Client: The site is a mostly helical surface where acidic and basic side chains sit beside greasy ones. How does an antibody satisfy that mixture? My target is a sigma-70 region 1.2 domain-containing protein from an Acidimicrobiaceae bacterium.

Target sequence: MSRAMTDTLTLYLDEIGKHPLLTKEDETRLSDQIRKGQEASAQMETGAYRDLAELEKLERLVKKADRAKEKFILGNLRLVVSVAKKYPITGSLELEDLIQEGNVGL

Starting antibody variable domains: VH: EVQLVESGGGLVQPGRSLRLSCAASGFDFDDYTMHWARQVPGKGLEWVSGISSSGKVKEYADSVKGRFAMSRDNAKNSLYLEMNSLRTEDTALYYCAKNGEPPYEDDYVGMDVWGQGTTVTVSS VL: DIQMTQSPSSLSASVGDRVTITCRASQSISNGLSWYQQKPGKAPKLLINSASSLQSGVPPWFSGSGSGTDFTLTISSLQPEDFATYYCQQVYTLAATFGQGTKVEIK

Consultant: It has to pair charges and cover nonpolar surface at once. The structures and binding changes I describe are all computed, not measured. Numbering runs sequentially along each chain, and the starting design is our first reference.

Client: With heavy-chain S54R, does the binder become less sticky toward the target?

Consultant: No, it is predicted to become stickier. Ser54, in the second heavy-chain binding loop, hydrogen-bonds to target Glu59. Arginine bonds to Glu59 through its backbone, lies against it and Lys63, and reaches target Asp66 for a salt bridge. That reach probably outweighs having the like charge of Lys63 nearby. Heavy-chain Thr33 and Ser53 also gain hydrogen bonds to target Glu56. This candidate becomes the reference.

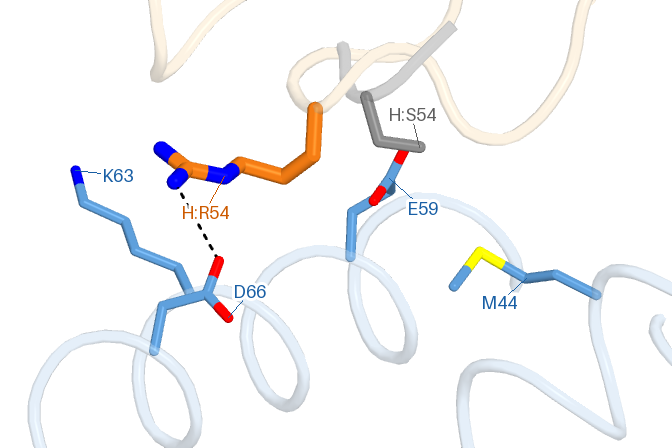
Heavy-chain S54R near target Glu59, Lys63 and Asp66, with the old side chain gray, the new one orange and target residues blue. Only one of the repeated predictions is pictured each time, with dashes for its possible hydrogen bonds; a bond that most other predictions lack is treated as absent in the text.

Client: True or false: heavy-chain S53N would boost affinity.

Consultant: False; predicted affinity drops sharply. Ser53 hydrogen-bonds to target Glu56, and with asparagine no reliable complex emerges. The larger side chain may not fit so close to the helix. The reference stays.

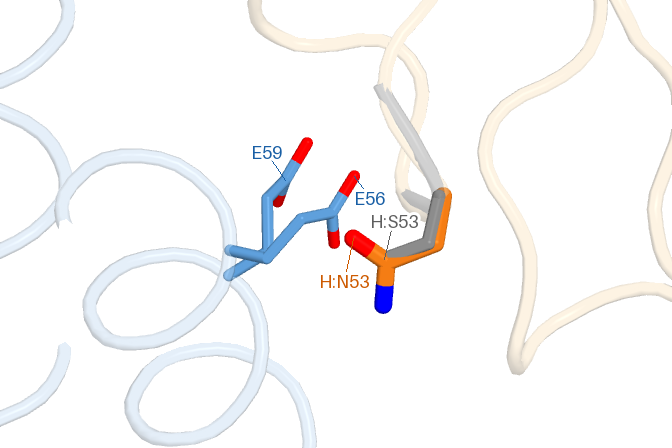
Heavy-chain S53N, overlaid on the reference pose, with target Glu56 and Glu59.

Client: How does light-chain Y92F alter recognition of the target?

Consultant: Modelled recognition worsens, so we keep tyrosine. In the third light-chain loop, both residues rest against target Asp51 and make a backbone-to-backbone hydrogen bond with target Leu52. The contacts don't explain why losing the hydroxyl hurts.

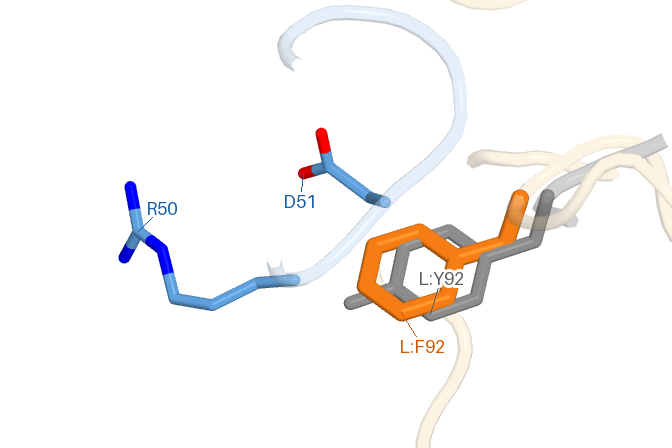
Light-chain Y92F beside target Arg50 and Asp51.

Client: Predict the consequence of light-chain L94G for target engagement.

Consultant: Probably no real change in predicted engagement. Leu94 covers target Leu52 and Leu55, whereas glycine offers a backbone hydrogen bond to target Asp51. The binder shifts, bringing heavy-chain Thr33 and Val57 against Leu52, which may compensate. Leucine stays in the reference.

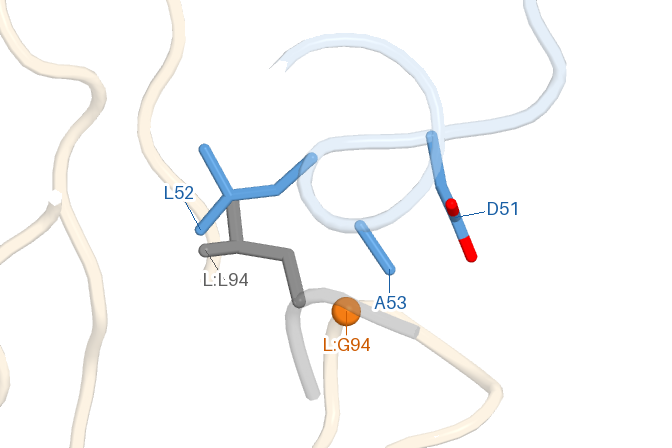
Light-chain L94G, with the old binder overlaid on the new pose, near target Asp51, Leu52 and Ala53.

Client: Does heavy-chain T33I+R54D+K56R make the binder less sticky?

Consultant: Yes, it is predicted to be less sticky. Ile33, in the first heavy-chain loop, trades threonine's hydrogen bond to target Glu56 for packing against Glu56 and Leu52. Asp54 gives up the bridge to target Asp66 and puts negative charge near Glu59. Arg56 retains lysine's contact with target Met44 and bonds to Ser41, but leaves Glu59 and Val62. The charge reversal is a plausible culprit, though it isn't isolated. The reference holds.

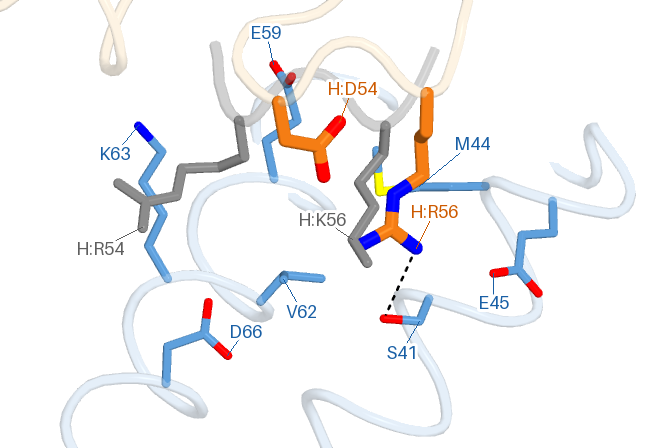
Heavy-chain K56R and R54D with target Ser41, Met44, Glu59, Val62 and Asp66.

Client: True or false: heavy-chain S52D would raise affinity.

Consultant: False; computed affinity falls steeply. Ser52 nestles against target Leu55 and hydrogen-bonds to Glu59, while aspartate yields no trustworthy binding arrangement. A carboxylate between a leucine and a glutamate would probably suffer both burial and repulsion. We keep the reference.

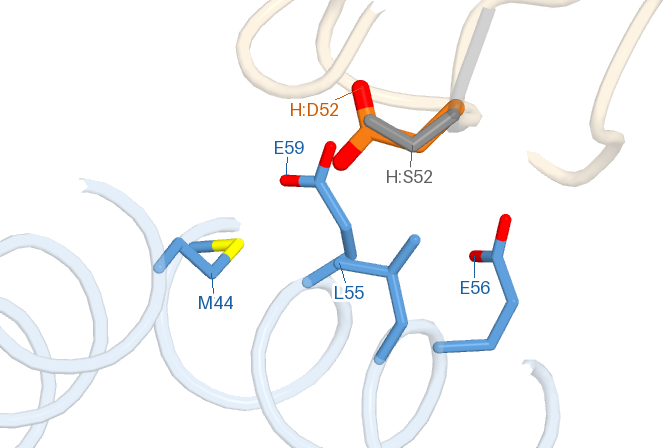
Heavy-chain S52D, overlaid on the reference pose, with target Met44, Leu55, Glu56 and Glu59.

Client: What does heavy-chain K56Y do to recognition?

Consultant: Predicted recognition becomes far worse, and the change is dropped. Lys56 lies across target Met44, Glu59 and Val62, with a backbone hydrogen bond to Glu59. The tyrosine candidate cannot be placed with confidence; perhaps its broad, rigid ring fits that surface poorly.

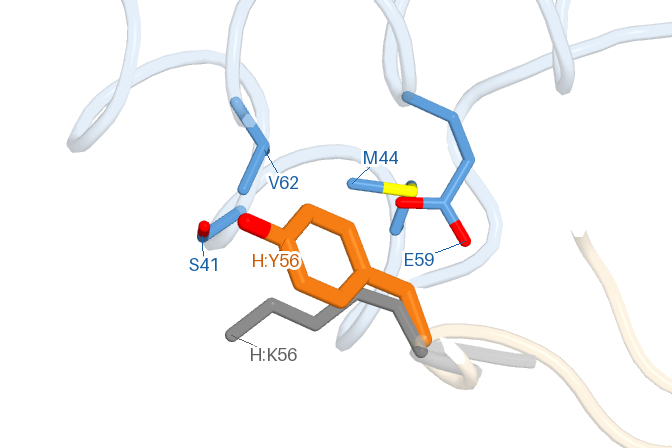
Heavy-chain K56Y, overlaid on the reference pose, with target Met44, Glu59 and Val62.

Client: Predict how heavy-chain E105Y affects engagement.

Consultant: Probably much weaker engagement. Glu105, in the third heavy-chain loop, leans on target Lys57, and tyrosine leaves the docking uncertain. With target Arg60 also nearby, I infer that an acid suits this basic patch better than a ring. The reference is unchanged.

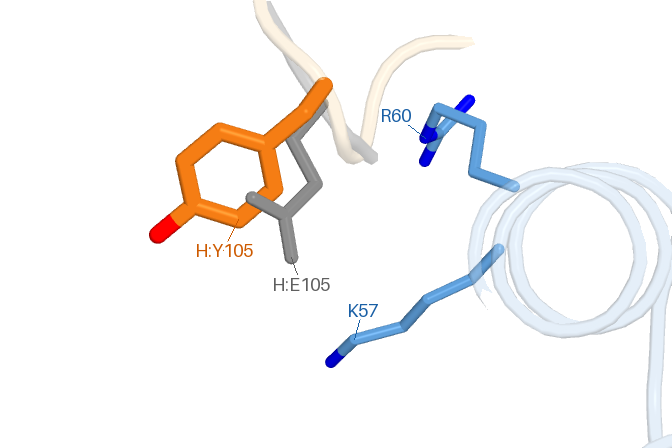
Heavy-chain E105Y near target Lys57 and Arg60.

Client: With heavy-chain Y108R, is the binder less sticky?

Consultant: Yes, far less sticky in the prediction. Tyr108, also in the third loop, both packs against target Asp51 and hydrogen-bonds to it. Arginine could in principle pair with that acid, yet no convincing complex forms, suggesting that the ring's shape matters. Tyrosine stays.

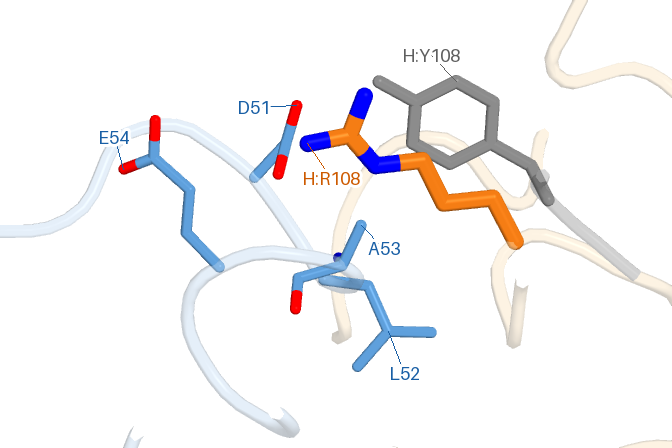
Heavy-chain Y108R, overlaid on the reference pose, with target Asp51, Leu52, Ala53 and Glu54.

Client: True or false: heavy-chain T33Y+S53H+E105W would boost affinity.

Consultant: False; expected affinity goes far down. Rings replace Thr33 and Ser53, which hydrogen-bond to target Glu56, and Glu105, which touches target Lys57. No dependable pose results. Crowding is plausible, but the blame can't be divided. The reference stands.

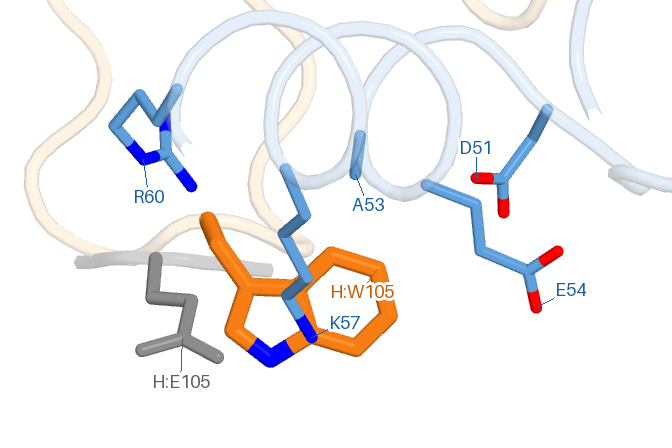
Heavy-chain E105W, overlaid on the reference pose, with target Ala53, Lys57 and Arg60.

Client: How does heavy-chain R54T+G55N+Y108E alter recognition?

Consultant: Modelled recognition worsens greatly, with no settled pose. Threonine is too short and uncharged to replace Arg54's bridge to target Asp66. Asparagine adds bulk where Gly55 just grazes target Glu59, and glutamate swaps Tyr108's ring for an acid facing target Asp51. Any of these could contribute, and none is carried forward.

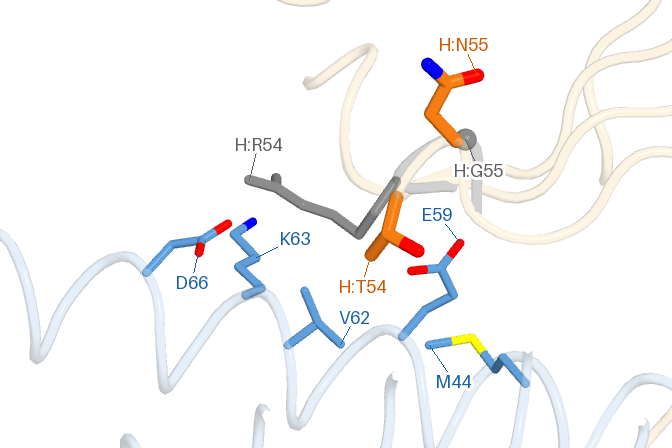
Heavy-chain R54T and G55N, overlaid on the reference pose, with target Glu59, Lys63 and Asp66.

Client: Predict the consequence of heavy-chain S53A+K56I+N99R for engagement.

Consultant: Probably stronger engagement. Ala53 gives up serine's hydrogen bond to target Glu56 and sits against Glu59. Ile56 loses lysine's hold on Glu59 but meets target Met44 and Val62 with a wholly nonpolar side chain. In the third loop, Asn99 scarcely reaches target Leu52, whereas arginine lies against it and forms a salt bridge with Glu56. Heavy-chain Arg54 also gains a bridge to Glu59, while heavy-chain Ser52 loses its grip on Leu55 and Glu59. The credit belongs to the set, which joins S54R in the new reference.

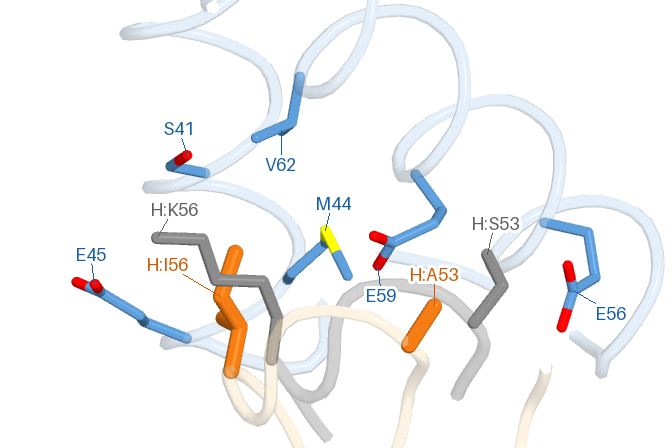
Heavy-chain K56I and S53A with target Met44, Glu56, Glu59 and Val62.

Client: Does heavy-chain S52T leave the binder less sticky?

Consultant: No, it is predicted to be stickier. In this reference, Ser52 only brushes target Met44 and Glu59. Threonine packs against target Met44 and Leu55, so its extra methyl probably fills a small nonpolar gap. This candidate becomes the reference.

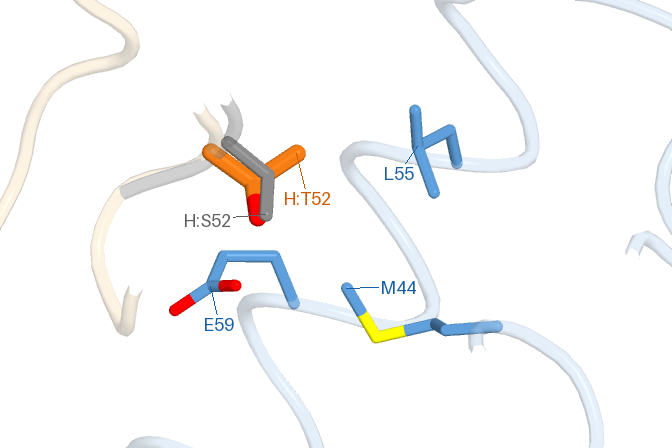
Heavy-chain S52T with target Met44, Leu55 and Glu59.

Client: True or false: heavy-chain D106Q would increase affinity.

Consultant: False; computed affinity stays about level. Asp106, in the third loop, forms a salt bridge with target Lys57, while glutamine merely skims target Ala53. That bridge seems to add little, perhaps because water competes for the charges. We retain aspartate.

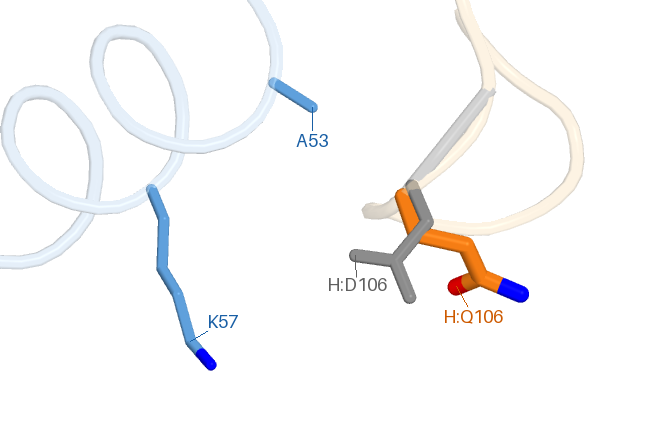
Heavy-chain D106Q near target Ala53 and Lys57.

Client: How does heavy-chain T52S+I56R+R99N affect recognition?

Consultant: Predicted recognition is far worse. Ser52 hydrogen-bonds to target Glu59 and still touches Leu55, but loses Met44. Arg56 keeps target Met44 and loses Val62. Asn99 forfeits the bridge to target Glu56 and most of the contact with Leu52. Thinner nonpolar packing and the missing charge pair probably both matter, though their shares are unknown. The reference remains.

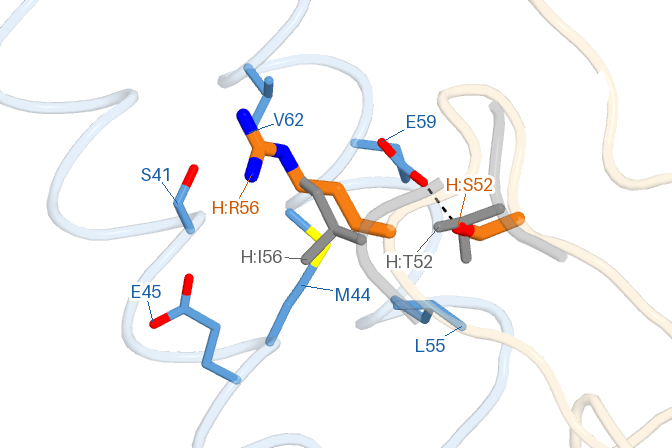
Heavy-chain I56R and T52S with target Met44, Leu55, Glu59 and Val62.

Client: Predict what heavy-chain E105D does to engagement.

Consultant: Probably no appreciable change in modelled engagement. Glu105 now touches target Lys57 and forms a salt bridge with Arg60. The shorter aspartate lets go of Lys57 but keeps the bridge, suggesting that charge counts more than length here. Glutamate stays.

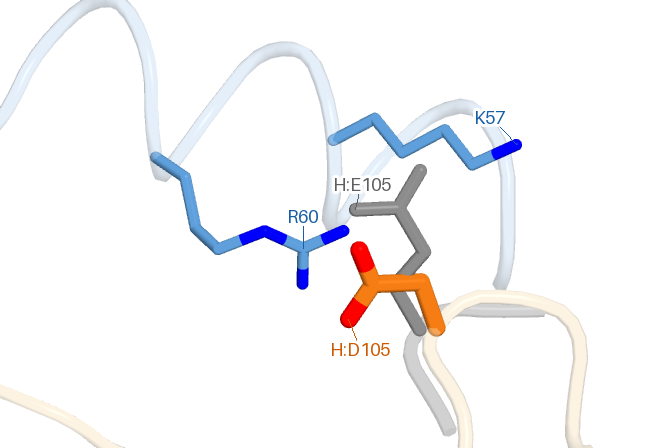
Heavy-chain E105D beside target Lys57 and Arg60.

Client: Which design comes out best overall?

Consultant: The one with heavy-chain S52T+S53A+S54R+K56I+N99R and the original light chain. It is predicted to bind far better than the start, and its modelled interface is a confident one.

Final sequence: VH: EVQLVESGGGLVQPGRSLRLSCAASGFDFDDYTMHWARQVPGKGLEWVSGITARGIVKEYADSVKGRFAMSRDNAKNSLYLEMNSLRTEDTALYYCAKRGEPPYEDDYVGMDVWGQGTTVTVSS VL: DIQMTQSPSSLSASVGDRVTITCRASQSISNGLSWYQQKPGKAPKLLINSASSLQSGVPPWFSGSGSGTDFTLTISSLQPEDFATYYCQQVYTLAATFGQGTKVEIK

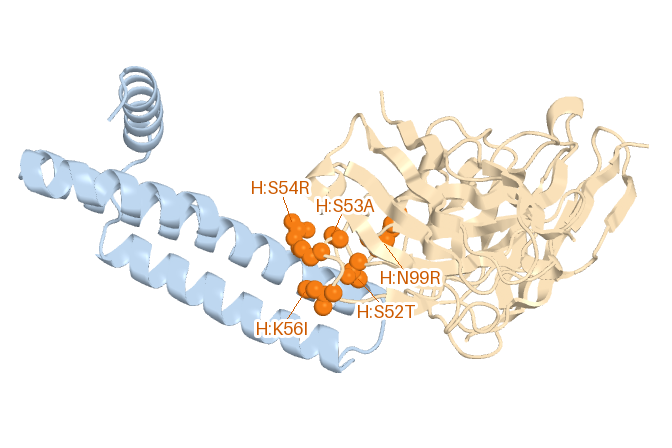
The whole final complex, with the target pale blue, the binder pale orange and side chains that differ from the start as orange spheres.

Client: So what does this target want from a binder?

Consultant: The predictions favor compact nonpolar packing flanked by matched charges. Target Met44, Leu55 and Val62 are covered by heavy-chain Thr52, Ile56 and Val57. The target's acids suit long, positive side chains: heavy-chain Arg54 for Glu59 and Asp66, and heavy-chain Arg99 for Glu56, although Ile56 and Arg99 improve the prediction only as part of a set. Heavy-chain Thr33 adds a hydrogen bond to Glu56, and heavy-chain Asp31 pairs with target Lys63.

They also favor a small residue at heavy-chain 53, an acid of either length at heavy-chain 105 facing target Arg60, and tyrosines at heavy-chain 108 and light-chain 92 against target Asp51. Heavy-chain 106 and light-chain 94 look more forgiving. The things to avoid are acids near target Glu59, extra bulk at heavy-chain 53, aromatic rings at heavy-chain 56 or 105, and trading the ring of heavy-chain Tyr108 for a charge.